# A minibinder interface with an IS200/IS605 family transposase

The starting design is an 89-residue minibinder that lays its first helix against an IS200/IS605 family transposase from Gammaproteobacteria. All structures and binding outcomes described here are computed predictions, not measurements.

Target sequence: MSPRPVCYEDGSSSLITWSIFRLQYHVVWVTKYRRRILKPFVVEYLRKVLPKLLRSMPGVTIERMCFDNDHMHMLMVIPPKYSIAEVMGKLKAQSASNMRKTFKWLGKVYWNENIVWSPGYFVIPVALIN

Starting design: EILAVDPVNDGDGPKEYVFTESGIVTRPVSEPTTRAEALTNVRVGVRFMSRRQLRRLLRALLRQLRRASPRQRRFIRDVIRIIRRRLRQ

The two are predicted to dock like this:
Amino acid sequence: MSPRPVCYEDGSSSLITWSIFRLQYHVVWVTKYRRRILKPFVVEYLRKVLPKLLRSMPGVTIERMCFDNDHMHMLMVIPPKYSIAEVMGKLKAQSASNMRKTFKWLGKVYWNENIVWSPGYFVIPVALIN
Amino acid sequence: EILAVDPVNDGDGPKEYVFTESGIVTRPVSEPTTRAEALTNVRVGVRFMSRRQLRRLLRALLRQLRRASPRQRRFIRDVIRIIRRRLRQ
Repeated sequence: MSPRPVCYEDGSSSLITWSIFRLQYHVVWVTKYRRRILKPFVVEYLRKVLPKLLRSMPGVTIERMCFDNDHMHMLMVIPPKYSIAEVMGKLKAQSASNMRKTFKWLGKVYWNENIVWSPGYFVIPVALIN
Repeated sequence: EILAVDPVNDGDGPKEYVFTESGIVTRPVSEPTTRAEALTNVRVGVRFMSRRQLRRLLRALLRQLRRASPRQRRFIRDVIRIIRRRLRQ
């Protein structure tokens, strides 16, 4: 029996401090229709792909990722110069596109709709100061 | 600074609901979200909030409820119900 949620931490980011210049956020994405698509192979893929997608947004980092079958949680650093909505929109769109290309069975789950994530997101700051 | 998309589409275009420890504020966005989708995001998201954060948000929402528009009031009440249920767990 696999423990859930499955979580991964970035040990190299242990120097991240709670400061007014580097805000950390709990970010939650839910799968469209709450389908249980986050299988181990998908999780392993996302664990590798999501940090790579952040290369286009210098300073945005993921310090922790946790997965359940129908949602994921990230602990993210998002510098104040970025709009949260812009970061979420880009990351969700790019990850969904990559997932659908890699895992063709997602087409059956979503009747060939071009979607993986439920619209919207839950984001709350971790730091005491925004 | 909790971010959510407008679940009601009240004619001013899609809005983002930002859930702060001071209450819910709105900002325009381009990605519409249904009420059901927004509430689902909240149900999952509150699982990652501390009890202290939940109580602070609850108090802020109760204060905001008195000033909210009719459509916002219904959404705020639904969020309050979710938070109260979570606090009982």

Along that helix, binder V44 and F48 cover a patch formed by target V28, V30, H71 and H73, while binder E37 pairs with target K32. Other binder residues meet the target segment from P119 to I124, which runs from a loop into a strand. Each step makes one mutation in the working design, the best binder so far.

## The helix and the loop before it

Once N41H is in the sequence, predicted affinity is about unchanged. The helix asparagine hydrogen-bonds to the backbone of target P119. Histidine bonds instead to the backbone of target V30 and touches a wider surface, including target W29, S118 and Y121. The extra contact brings no evident gain, and N41 stays.

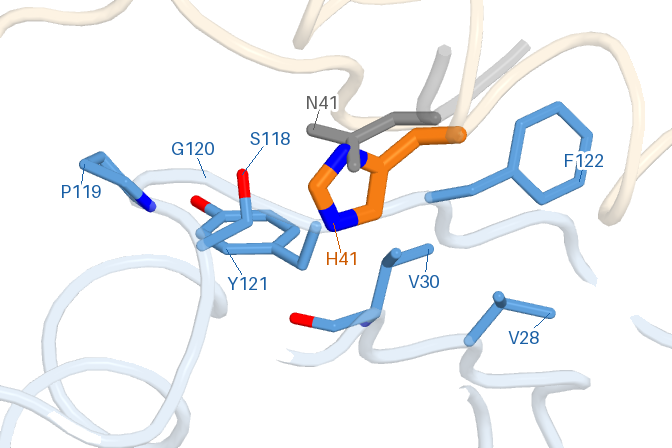
N41H near target V30 and S118 to F122, with the old side chain gray, the new one orange and target residues blue. Throughout, dashed lines are the polar contacts of just the one model drawn; the text counts only contacts that most of the models share.

E31L is expected to weaken the complex. The loop glutamate rests against target P119, whereas with leucine the binder cannot be placed reliably. This position may need a polar side chain, and the glutamate is retained.

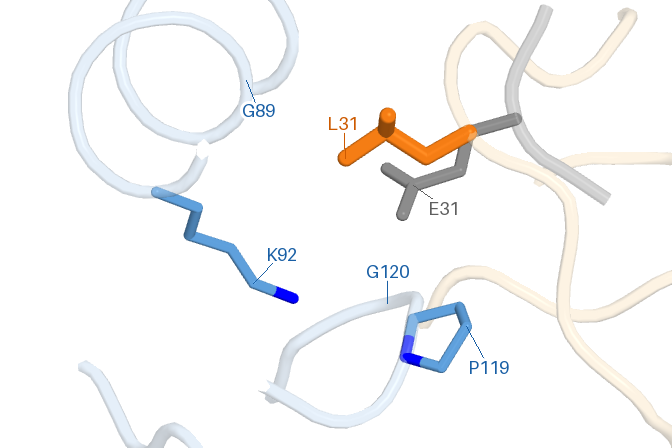
E31L beside target K92, P119 and G120.

The G45A change hurts predicted binding. This helix glycine only grazes target V28 and F122, and alanine leaves the binding arrangement uncertain. Alanine usually stabilizes helices, so the likelier problem is a lack of room for its methyl group.

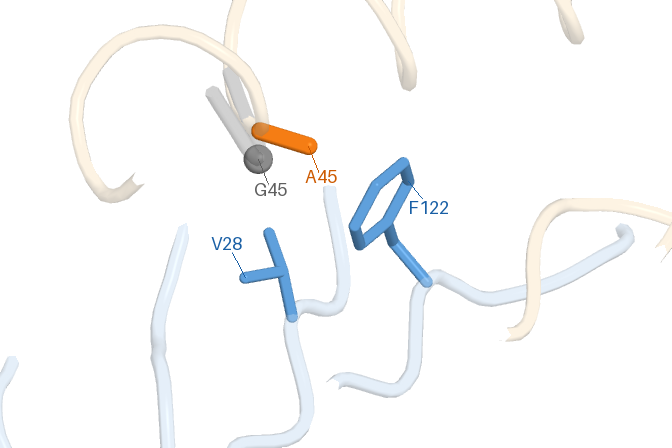
G45A with target V28 and F122.

## The N-terminal segment and the target strand

With E1Q in place, modelled affinity stays about the same. The terminal glutamate brushes target V123, I124 and P125, while glutamine finds no lasting partner. The binder shifts, and target F122 gains contact with binder V42 but loses binder M49. The mutation is not kept.

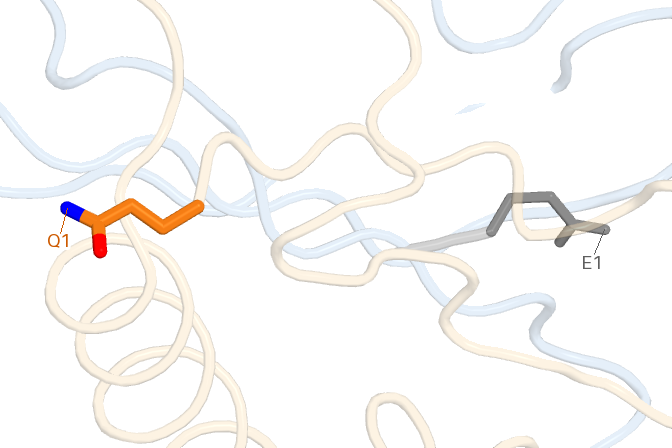
E1Q, with the old binder laid onto the new pose and no target residue close enough to draw.

I2P is expected to leave the complex about as stable as before. The loop isoleucine lies against target V123 and I124, but proline just skims target P125. Binder A4 and D6 gain backbone hydrogen bonds to target V123 and Y121, perhaps offsetting the lost packing. The working design keeps I2.

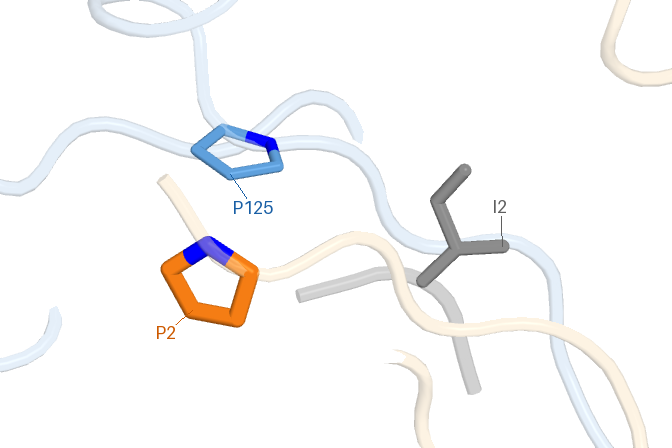
I2P near target P125, with the old binder laid onto the new pose.

The P7V change greatly helps predicted binding and is carried forward. Proline, in the binder's first strand, has no stable target contact. Valine packs against target G120 and Y121 and forms a backbone hydrogen bond with the latter. Unlike proline, valine has an amide hydrogen and favors extended conformations, which plausibly lets the two strands pair.

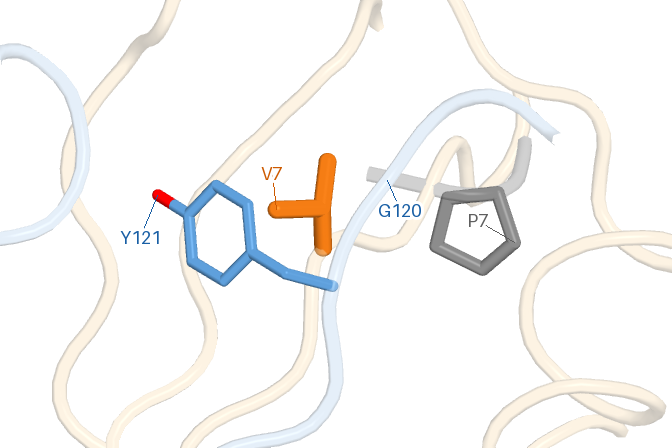
P7V beside target G120 and Y121, with the old binder laid onto the new pose.

## Where helix and strand meet the target

Once N41H is added to this background, predicted affinity is much higher, and the mutation joins the working design. The hydrogen bond moves from the backbone of target P119 to that of G120, and the ring contacts target V30, S118, G120 and Y121. Binder V5 also gains packing against target V123, and binder T33 a hydrogen bond to target P119. Since the same mutation is neutral without V7, the paired strand probably positions histidine to advantage.

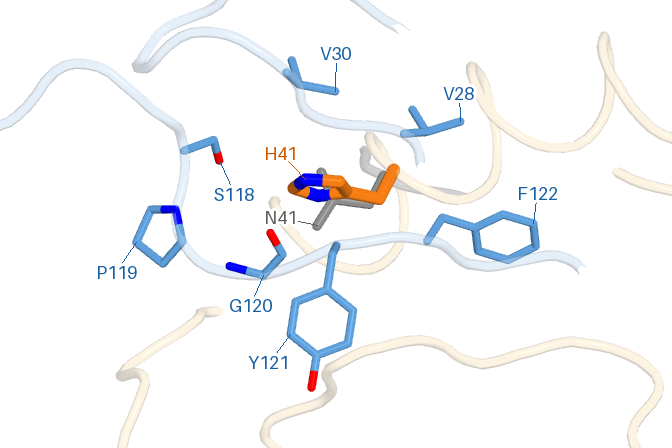
N41H among target V30, S118, P119, G120 and Y121.

I2V is expected to make little difference to the complex and is not adopted. Both side chains reach target P125 from the N-terminal loop, suggesting that isoleucine's extra carbon contributes little.

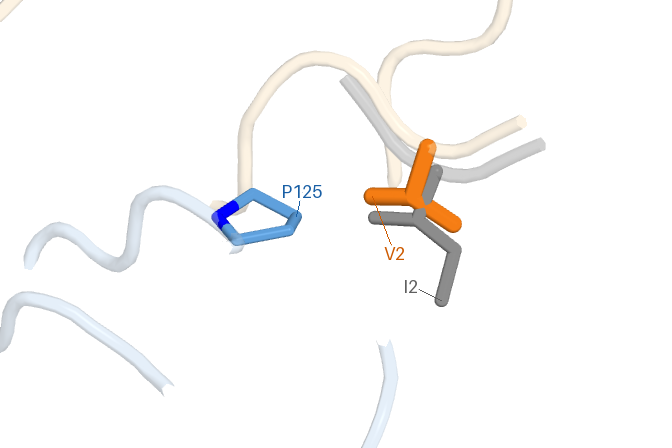
I2V next to target P125.

The A4V change badly hurts modelled binding. Alanine and valine both meet target F122 from the first strand, so the contacts do not explain the loss. A branched side chain may be too bulky here.

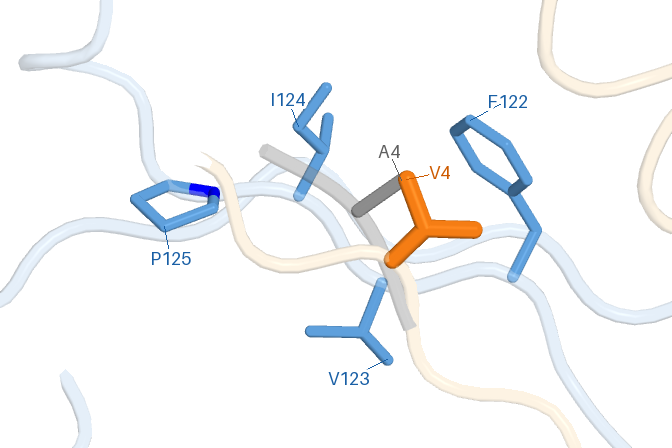
A4V alongside target F122 to P125.

With H41Q in the helix, computed affinity is much lower. Glutamine keeps the hydrogen bond to target G120 and still touches target V30 and Y121, but no longer packs against target S118 and G120. Binder V5 also loses its packing with target V123. The flat ring appears to supply a fit that the hydrogen bond alone cannot.

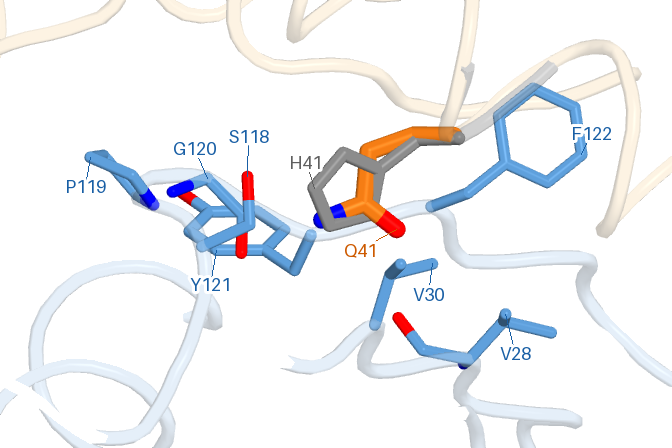
H41Q among target V30, S118, G120 and Y121.

## The hydrophobic face

F48G is expected to weaken the complex. Phenylalanine reaches from the helix to target V28 and H73, whereas glycine makes only glancing contact with target H26 and I124. Binder V44 also parts from target V30. Lost nonpolar burial and a more flexible helix could both contribute.

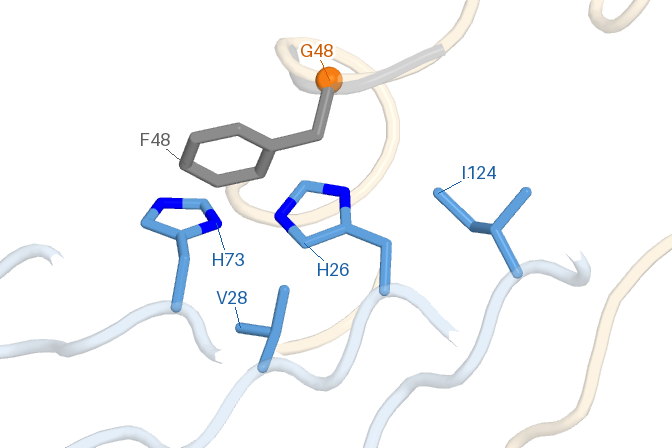
F48G with target H26, V28, H73 and I124.

The M49L change sharply reduces predicted binding. From the loop after the helix, methionine spans target F122 and I124. Leucine reaches only the latter, and binder V5 no longer packs against target V123. The longer, unbranched methionine seems better shaped for this surface.

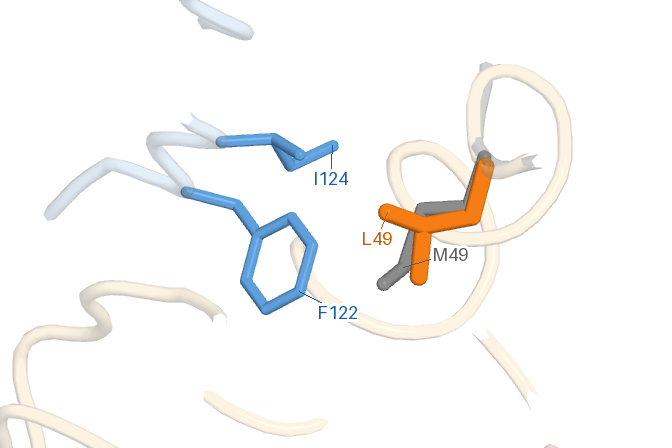
M49L beside target F122 and I124.

Once V42L is in the helix, predicted affinity is lower. Either residue contacts target F122, but the surroundings rearrange: binder E37 and H41 gain contacts, while binder V5 and V44 lose packing with target V123 and V30, respectively. The larger leucine may nudge the helix out of its preferred seat.

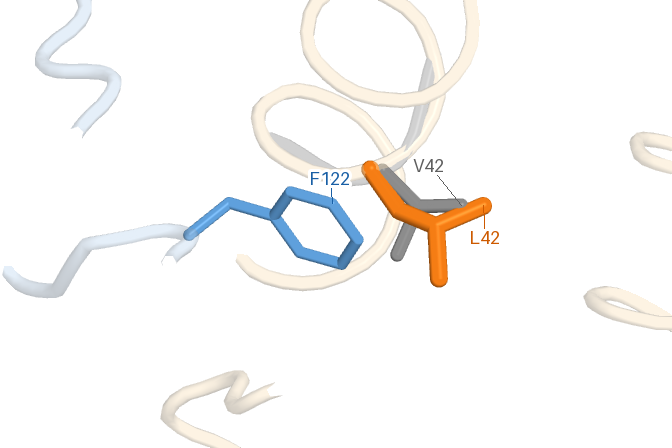
V42L against target F122.

## The polar contacts and the helix surface

T33L is expected to weaken the complex greatly. The loop threonine both touches target P119 and hydrogen-bonds to its backbone. Leucine preserves only the packing, and binder V5 loses its packing against target V123. The hydroxyl probably helps fasten the two loops together.

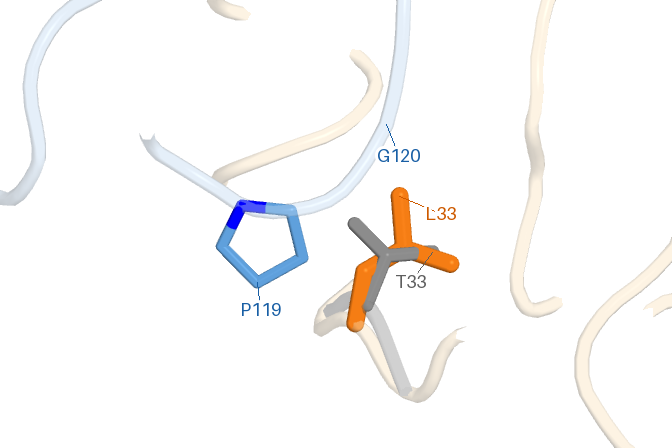
T33L near target P119 and G120.

The E16K change severely hurts modelled binding. Glutamate in the second strand hydrogen-bonds to target Y121, while lysine has no persistent partner. The binder shifts, gaining contacts with target V30, K32 and Y33 but losing the backbone pairing of binder V5 with target V123. A hydrogen-bond acceptor here may help keep the strands aligned.

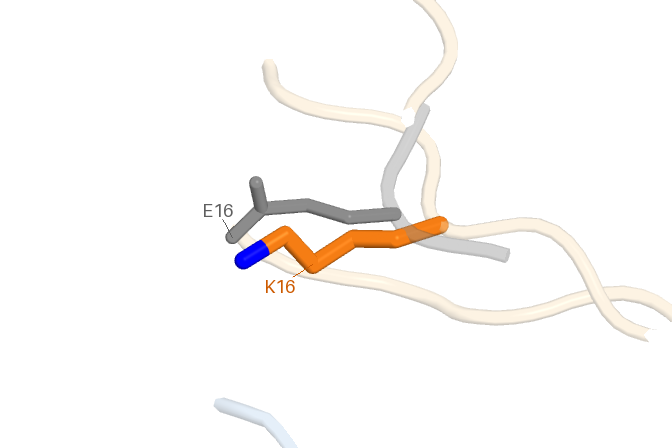
E16K, with the old binder laid onto the new pose and no target residue close enough to draw.

With G45I in the sequence, predicted affinity is much lower. Glycine lies just within reach of target V28, F122 and I124, and isoleucine yields no trustworthy arrangement of the complex. Together with G45A, this suggests that the helix passes too close to the target to admit a side chain.

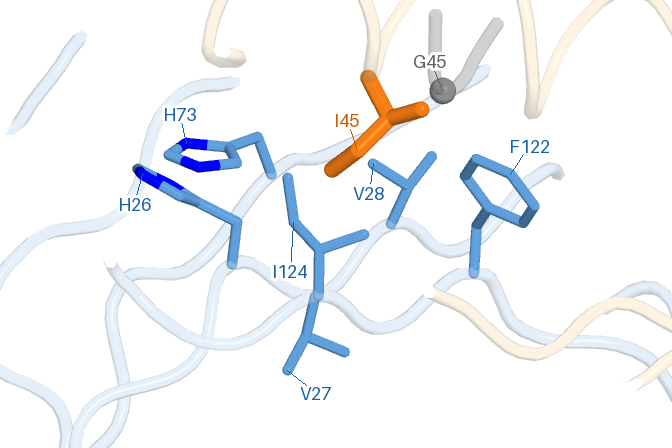
G45I with target V28, H73, F122 and I124.

## What the target asks of a binder

The best design carries P7V and N41H. Its interface is confidently modelled, and it is predicted to bind far better than the starting design.

Final design: EILAVDVVNDGDGPKEYVFTESGIVTRPVSEPTTRAEALTHVRVGVRFMSRRQLRRLLRALLRQLRRASPRQRRFIRDVIRIIRRRLRQ

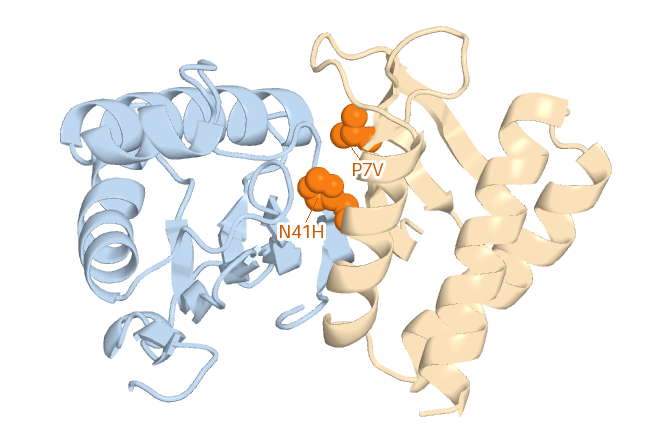
The final complex, with the target pale blue, the binder pale orange and the side chains that differ from the start as orange spheres.

The predictions favor a binder that pairs a strand with target Y121 and V123, here through the backbones of binder V7 and V5. With that strand in place, histidine at binder position 41 suits the target loop around G120 better than asparagine or glutamine. Polar binder residues support this arrangement: E16 bonds to target Y121, T33 bonds to the backbone of target P119, and E31 and E37 form salt bridges with target K92 and K32.

The favored nonpolar face is closely fitted, with aromatic binder F48 over target V28 and H73, flexible binder M49 across target F122 and I124, and binder V44 on target V28, V30 and H71. Binder positions 1 and 2 tolerate the substitutions tried. Elsewhere in the binder, the predictions argue against proline at 7, added bulk at A4, V42 or G45, removal of the F48 ring, leucine at 31, 33 or 49, and charge reversal at 16.